Designing a minibinder for a lipocalin-like domain-containing protein from Chitinophagaceae

Target sequence: MKTASRLLALLCLCALFSCRAEPVDYNDNTAAYLTMGQWKVRECVGDGVPAADLTAYSLQFTNDGHFTARRNGQVLEGNWDLRRHPDGQSLQLRLDDSNNELAPVSNTWSLRYSDPNELKLERSGAALHLGRP

Starting binder sequence: SLEEEYAMQYGNYQILLRQLEEVRRAMAAAAAAGESREYQEELEQRYRQLQNQLRFSREYMEQLLRAMAQ

The two are predicted to dock like this:
């Protein structure tokens, strides 16, 4: 068992060194961007999305799958989950209590674009754009 | 405040370190148990993702420290 484990560990290290394993533009950087610093809702538009002033909220995500939304003295809490699919990535956002003005954000979103400064999310009939404060 | 943001990012960095160690242990256990090739590759990918996240986290914390020094 120890000899087999060492061989498997060496093979894993060699696979990590492979130029094919993870190219520079591999989209797993989205979790790193998401959990770095704070975000603002720049735009949330679509069918059933009220015209609330969501830009008042500051969002912060942590690697334990938790996020907070803050507005002055108010704190709203939720969970996030970033999933990879054959056709792209999705970001699921769930507020612990959906009886608030951020309820339209509490949904599953297709990831259309991510970089250190912006995230562009879509679902059928709606768009959500996150940017930096 | 920059200090509050740094404290939050430091907490997040500590979460990443714990997750990296957990995956490292899971990789060793999966290899020892002869788990499927697919499962071992999944753990390897998770390990690479965590290493990348740690790099971004350290770089961001350094930026915050420099900003606080100004």
């Amino acid at each position: 068992m120890k000899t087999a484990s060492r061989l498997l560990a060496l093979l894993c290290l060699c696979a990590l060194f492979s130029c094919r394993a993870e190219p520079v533009d591999y989209n797993d950087n989205t979790a790193a961007y998401l959990t770095m610093g704070q975000w603002k809702v720049r735009e949330c538009v679509g069918d059933g999305v009220p015209a609330a002033d969501l830009t008042a909220y500051s969002l912060q995500f942590t690697n334990d799958g938790h996020f907070t939304a803050r507005r002055n003295g108010q704190v709203l809490e939720g969970n996030w989950d970033l999933r990879r699919h054959p056709d792209g990535q999705s970001l699921q956002l769930r507020l612990d209590d959906s009886n608030n003005e951020l309820a339209p954000v509490s949904n599953t979103w297709s990831l259309r674009y991510s970089d250190p400064n912006e995230l562009k999310l879509e679902r059928s009939g709606a768009a959500l754009h996150l940017g930096r404060p | 405040s920059l200090e509050e943001e740094y404290a939050m990012q430091y907490g997040n960095y500590q979460i990443l370190l714990r997750q990296l160690e957990e995956v490292r242990r899971a990789m060793a256990a999966a290899a020892a148990a002869g788990e499927s090739r697919e499962y071992q590759e999944e753990l390897e990918q998770r390990y690479r993702q965590l290493q990348n996240q740690l790099r971004f986290s350290r770089e961001y914390m350094e930026q915050l420290l420099r900003a606080m020094a100004q």

Every structure and outcome here comes from computed predictions, with no affinity measured.

1. How does Q53->E alter the binder's interaction with the target? The predicted interaction is diminished relative to the starting design, which serves as the reference until something improves on it. Q53, in the binder's second helix, rests against target A32 and hydrogen bonds to target N63, whereas the variant cannot be placed with confidence. Glutamate keeps the shape of glutamine but trades a hydrogen bond donor for a negative charge, which may suit this spot poorly.

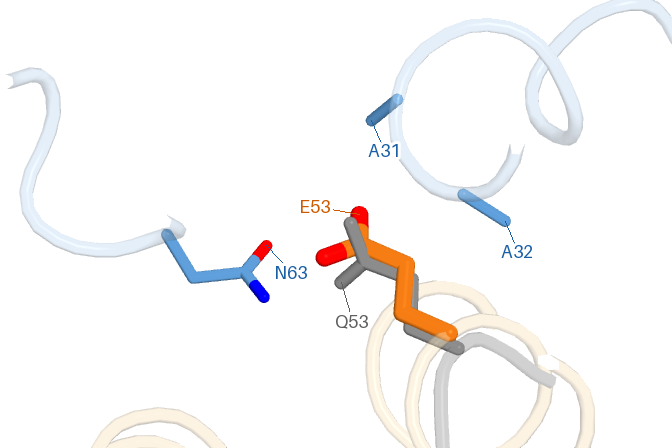
Q53->E beside target A31, A32 and N63, with the old side chain in gray, the new one in orange and the target's residues in blue. Only one of the repeated predictions is pictured each time, with dashes for its possible hydrogen bonds; the discussion ignores those that don't recur across predictions.

2. Does the binder gain or lose affinity with Q19->E? It is predicted to lose affinity. Q19, in the binder's first helix, hydrogen bonds to the backbone of N63 in a target loop, and with glutamate no reliable binding arrangement emerges. If that bond goes to the backbone carbonyl, it needs a donor that a carboxylate cannot supply.

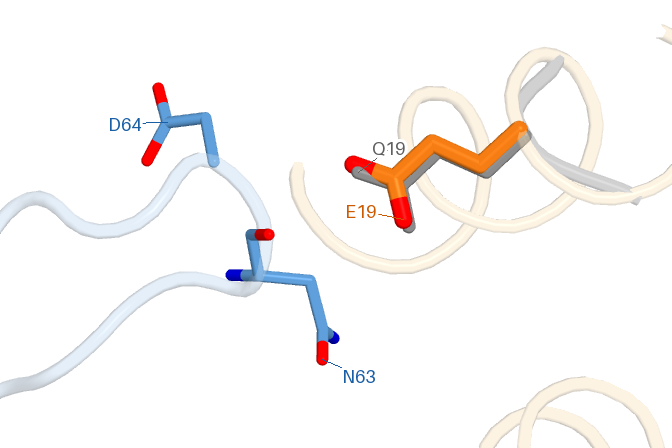
Q19->E with target N63 and D64.

3. Does M8->K, in the binder's first helix, strengthen binding? No, modelled binding gets weaker. Methionine lies against Q60 on a target strand, while the lysine variant has no well-defined position on the target. Both side chains are long and flexible, so the positive charge is a plausible cause, especially with target R70 nearby.

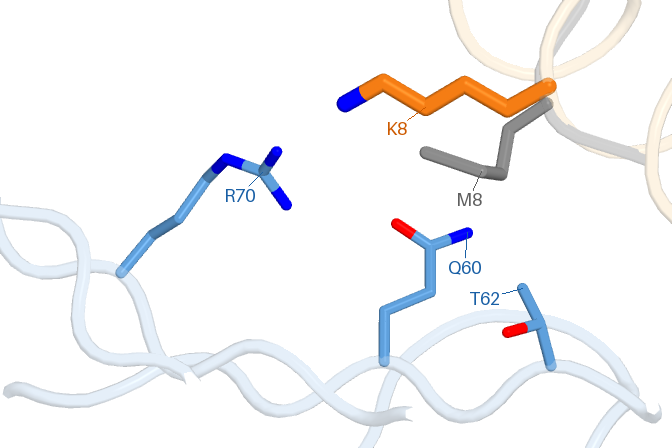
M8->K with target Q60, T62 and R70.

4. Would L16->A give the target a stronger partner? Yes, a stronger one by prediction, and this design becomes the reference. Alanine, in the binder's first helix, still touches target N63 as leucine did, but the binder shifts. Its M8 now also meets target Q38, and its Q9 and N12 gain hydrogen bonds to the backbone of target G37 and T35, respectively. Removing bulk probably lets the helix settle where these polar groups can reach their partners.

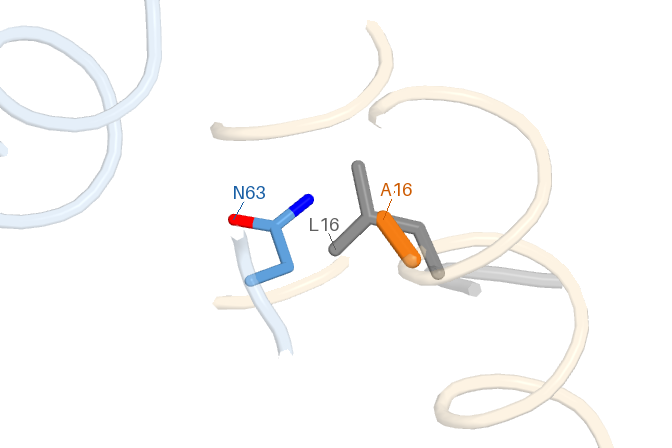
L16->A with target N63.

5. What does Q19->N do to the interaction? It enhances the computed interaction, so N19 joins A16 in the reference. The binder's glutamine both leaned on target N63 and hydrogen bonded to its backbone. Asparagine keeps only the hydrogen bonding, and the binder moves again. The contacts alone do not explain the gain, though a shorter amide may make the same bond with less flexibility to give up.

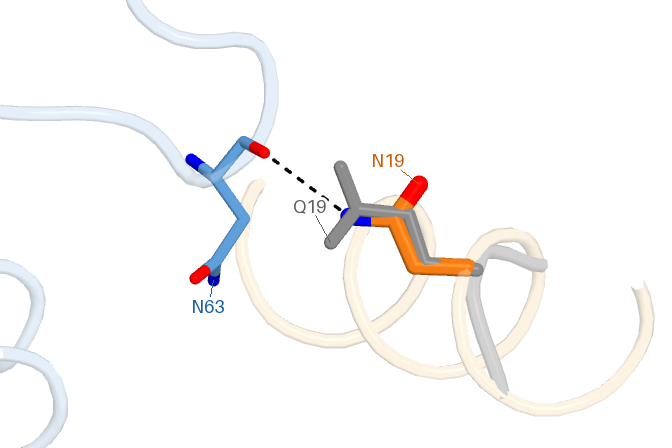
Q19->N with target N63.

6. Is affinity gained or lost with N12->H? Much of the predicted affinity is lost. From the binder's first helix, N12 hydrogen bonds to the backbone of target T35, F61 and N63, bonds further with N63 and sits against T62. With histidine, the docking becomes uncertain. Its ring can donate and accept hydrogen bonds, but is probably too large and differently shaped to stand in for the small amide.

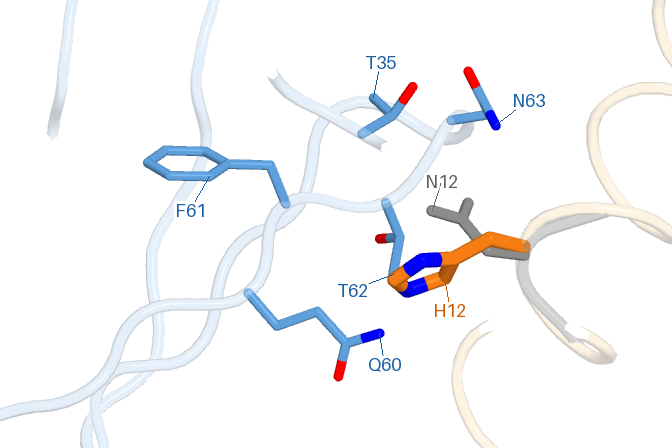
N12->H with target T35, Q60, F61, T62 and N63.

7. Does M8->N make the binder hold more tightly? No, predicted binding stays about the same, and the reference keeps M8. Although the binder shifts, asparagine touches target Q60 just as methionine does. That a small polar residue serves equally well suggests that methionine's hydrophobic chain contributes little here. It also fits the idea that lysine's trouble is its charge.

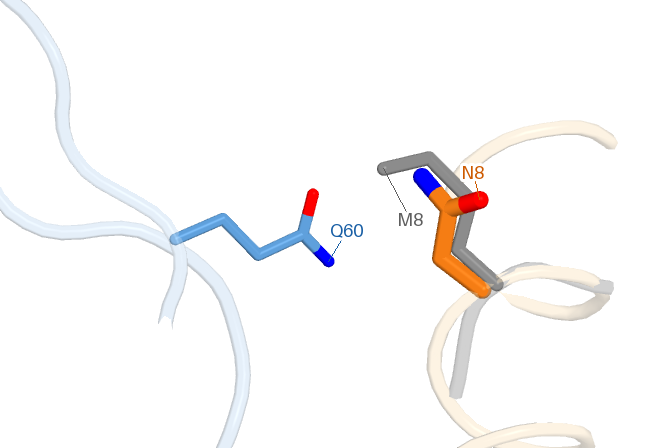
M8->N with target Q60.

8. Does Q53->E, now made in the design carrying A16 and N19, offer the target a stronger partner? No, the prediction is for a far weaker one. In this reference the binder's Q53 lies against target A31 and A32, with no hydrogen bond to N63, and glutamate again leaves the binder without a dependable placement. Loss of that bond therefore cannot be the whole story. More likely, a charge is costly to bury against the alanines of this target helix.

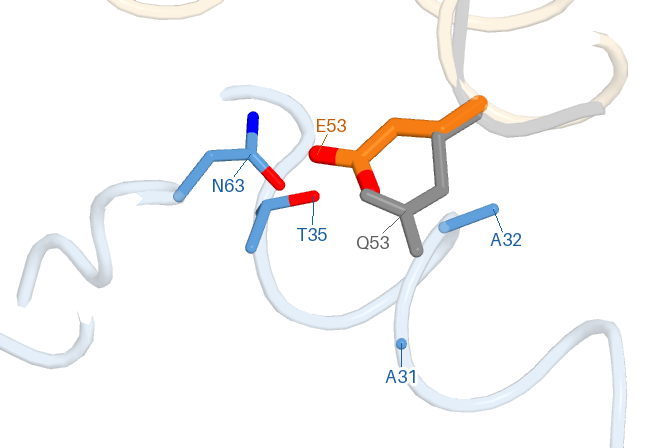
Q53->E with target A31, A32, T35 and N63.

9. How does Y60->H affect the interaction? The modelled interaction is greatly diminished. Y60, in the binder's second helix, covers M36 and G37 in a target loop, and the histidine variant yields no trustworthy complex. A methionine and a glycine offer a surface well suited to a broad aromatic ring. The smaller, more polar ring of histidine probably covers it less well.

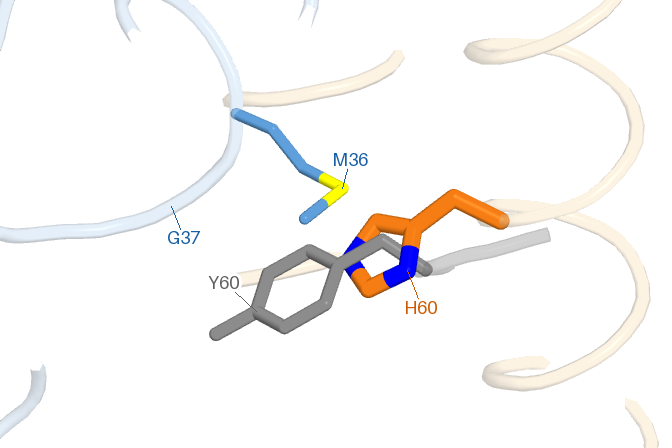
Y60->H with target M36 and G37.

10. Does affinity rise or fall with I15->V? It falls sharply in the prediction. I15, in the binder's first helix, nestles against target N63 and D64, but with valine it is unclear how the binder sits. Valine has the same branching and is only one carbon smaller, so the extra reach of isoleucine seems to matter. Even polar target residues can offer a surface that calls for a close fit.

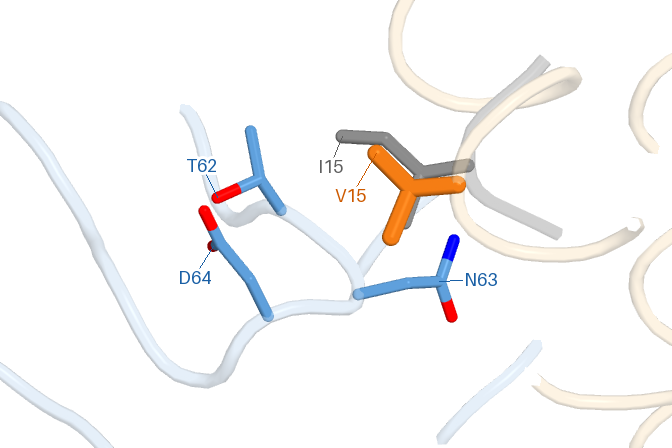
I15->V with target T62, N63 and D64.

11. Does N12->L strengthen binding to the target? No, computed binding gets much weaker, and the variant finds no convincing fit. Leucine is close to asparagine in size and branching, but its side chain cannot form the hydrogen bonds that the binder's N12 makes around target T35, F61 and N63. Roughly the right shape is apparently not enough when the partners are polar backbone groups.

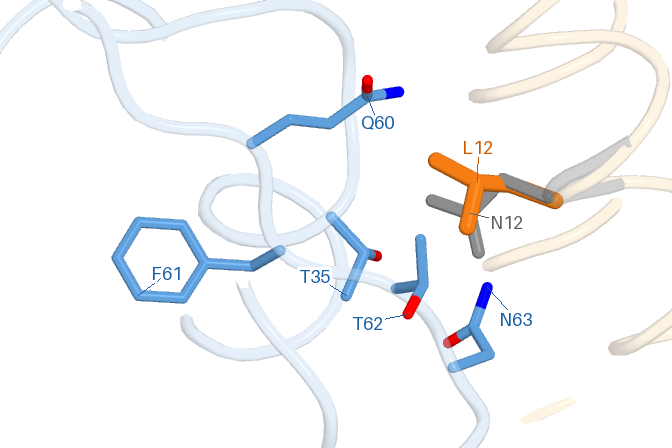
N12->L with target T35, Q60, F61, T62 and N63.

12. Would the target find a stronger partner with Q53->D? No, it is expected to find a much weaker one. The binder's glutamine rests on target A31 and A32, whereas the aspartate variant cannot be positioned reliably. Aspartate has the charge of glutamate on a shorter side chain. Their similar outcomes point to the negative charge as the problem, perhaps made worse by nearby target D28.

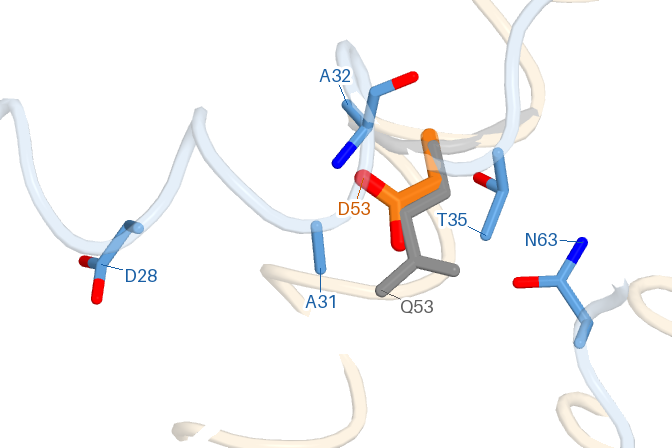
Q53->D with target D28, A31, A32, T35 and N63.

13. How does M8->W change the interaction? The predicted interaction is greatly enhanced, and the design with W8, A16 and N19 becomes the reference. Where the binder's methionine reaches only target Q60, tryptophan spreads over G37, Q60, F61 and T62. Its large, flat, uncharged ring spans the target's loop and strand. That wider coverage probably explains why it helps where asparagine makes no difference and lysine does harm.

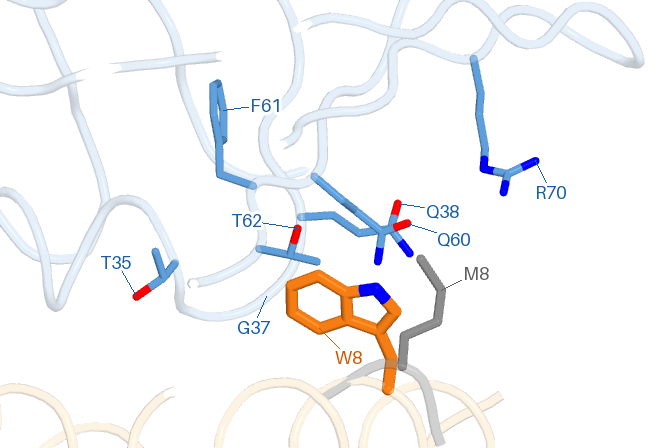
M8->W with target T35, G37, Q38, Q60, F61, T62 and R70.

14. Does the binder gain or lose affinity with N12->A? It loses a great deal, according to the prediction. Alanine removes the amide that ties the binder's N12 to target T35, F61 and N63, and no clear binding mode remains, even with W8 present. Alanine is too small to crowd the site, so bulk cannot account for all the losses at this position. Together with histidine and leucine, it suggests a need for precisely placed hydrogen bonds.

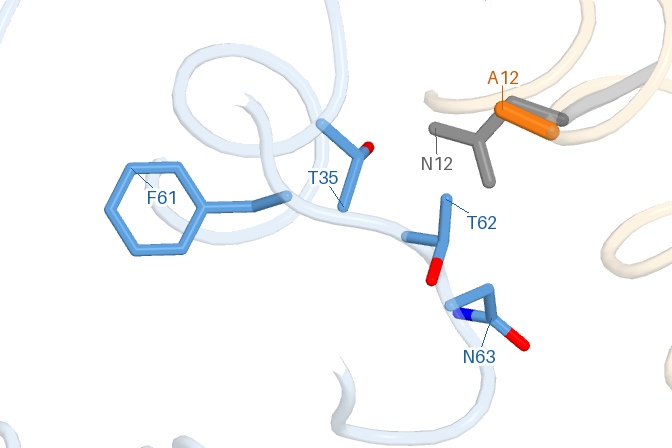
N12->A with target T35, F61, T62 and N63.

15. Does A29->E tighten binding? No, modelled binding is about the same, and the reference keeps A29. This position is in the binder's first helix, and neither alanine nor glutamate makes lasting contact with the target. The acid that does harm at binder positions 19 and 53 is tolerated here, presumably because it stays in water, away from the interface.

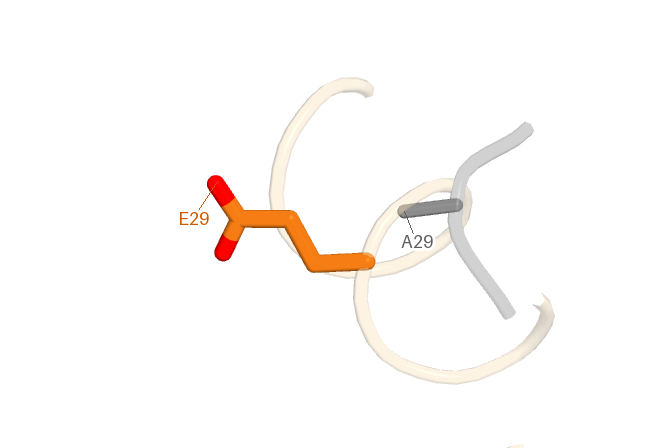
A29->E on the binder, with no target residue close enough to be drawn.

16. Does Q53->M give the target a stronger partner than the reference? No, a weaker one is predicted. In this reference the binder's Q53 touches target A31 and A32 and once more hydrogen bonds to N63. Methionine keeps the contact with the alanines but loses the hydrogen bond. Unlike the acidic variants, it still has a defined place on the target, which suggests that a neutral side chain fits here and that the amide adds something beyond packing.

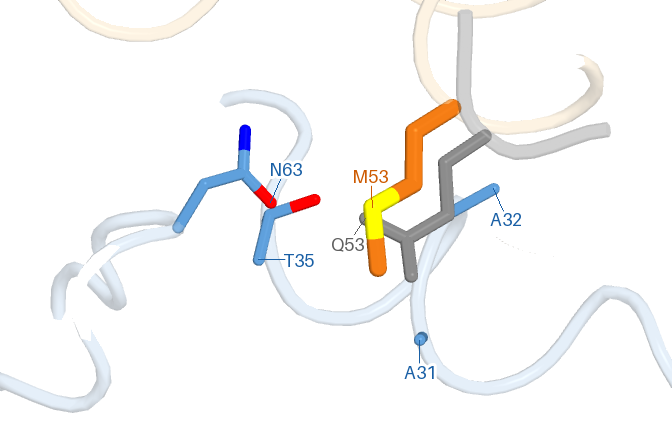
Q53->M with target A31, A32, T35 and N63.

The best design overall is the one from trial 13, carrying M8->W/L16->A/Q19->N. Its interface is modelled with confidence, and it is predicted to bind far better than the starting design.

Final binder sequence: SLEEEYAWQYGNYQIALRNLEEVRRAMAAAAAAGESREYQEELEQRYRQLQNQLRFSREYMEQLLRAMAQ

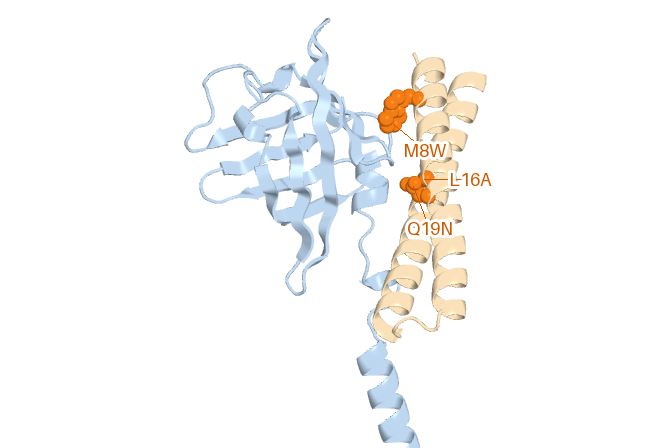
The whole final complex, with the target in pale blue, the binder in pale orange and the side chains that differ from the start as orange spheres.

On the binder's first helix, the predictions favor a broad aromatic at position 8, where tryptophan covers target G37 and Q60 through T62. They favor asparagine at 12, hydrogen bonding to the backbone of target T35, F61 and N63. Around target N63 they prefer isoleucine at binder position 15, a small alanine at 16 and a short amide at 19. The binder's Q9 also bonds to the backbone of target T35 and G37, though it was never varied.

On the binder's second helix, the predictions favor glutamine at 53, against target A31, A32 and N63, and tyrosine at 60, over target M36. The binder's F56, also untested, lies on target N29, A32 and Y33.

The changes to avoid in the binder are acids at 19 and 53, lysine at 8, smaller side chains at 15 and 60, and loss of the amide at 12 or 53. In these models, the target favors neutral amides that pair with its backbone, flanked by closely fitting aromatic and nonpolar side chains.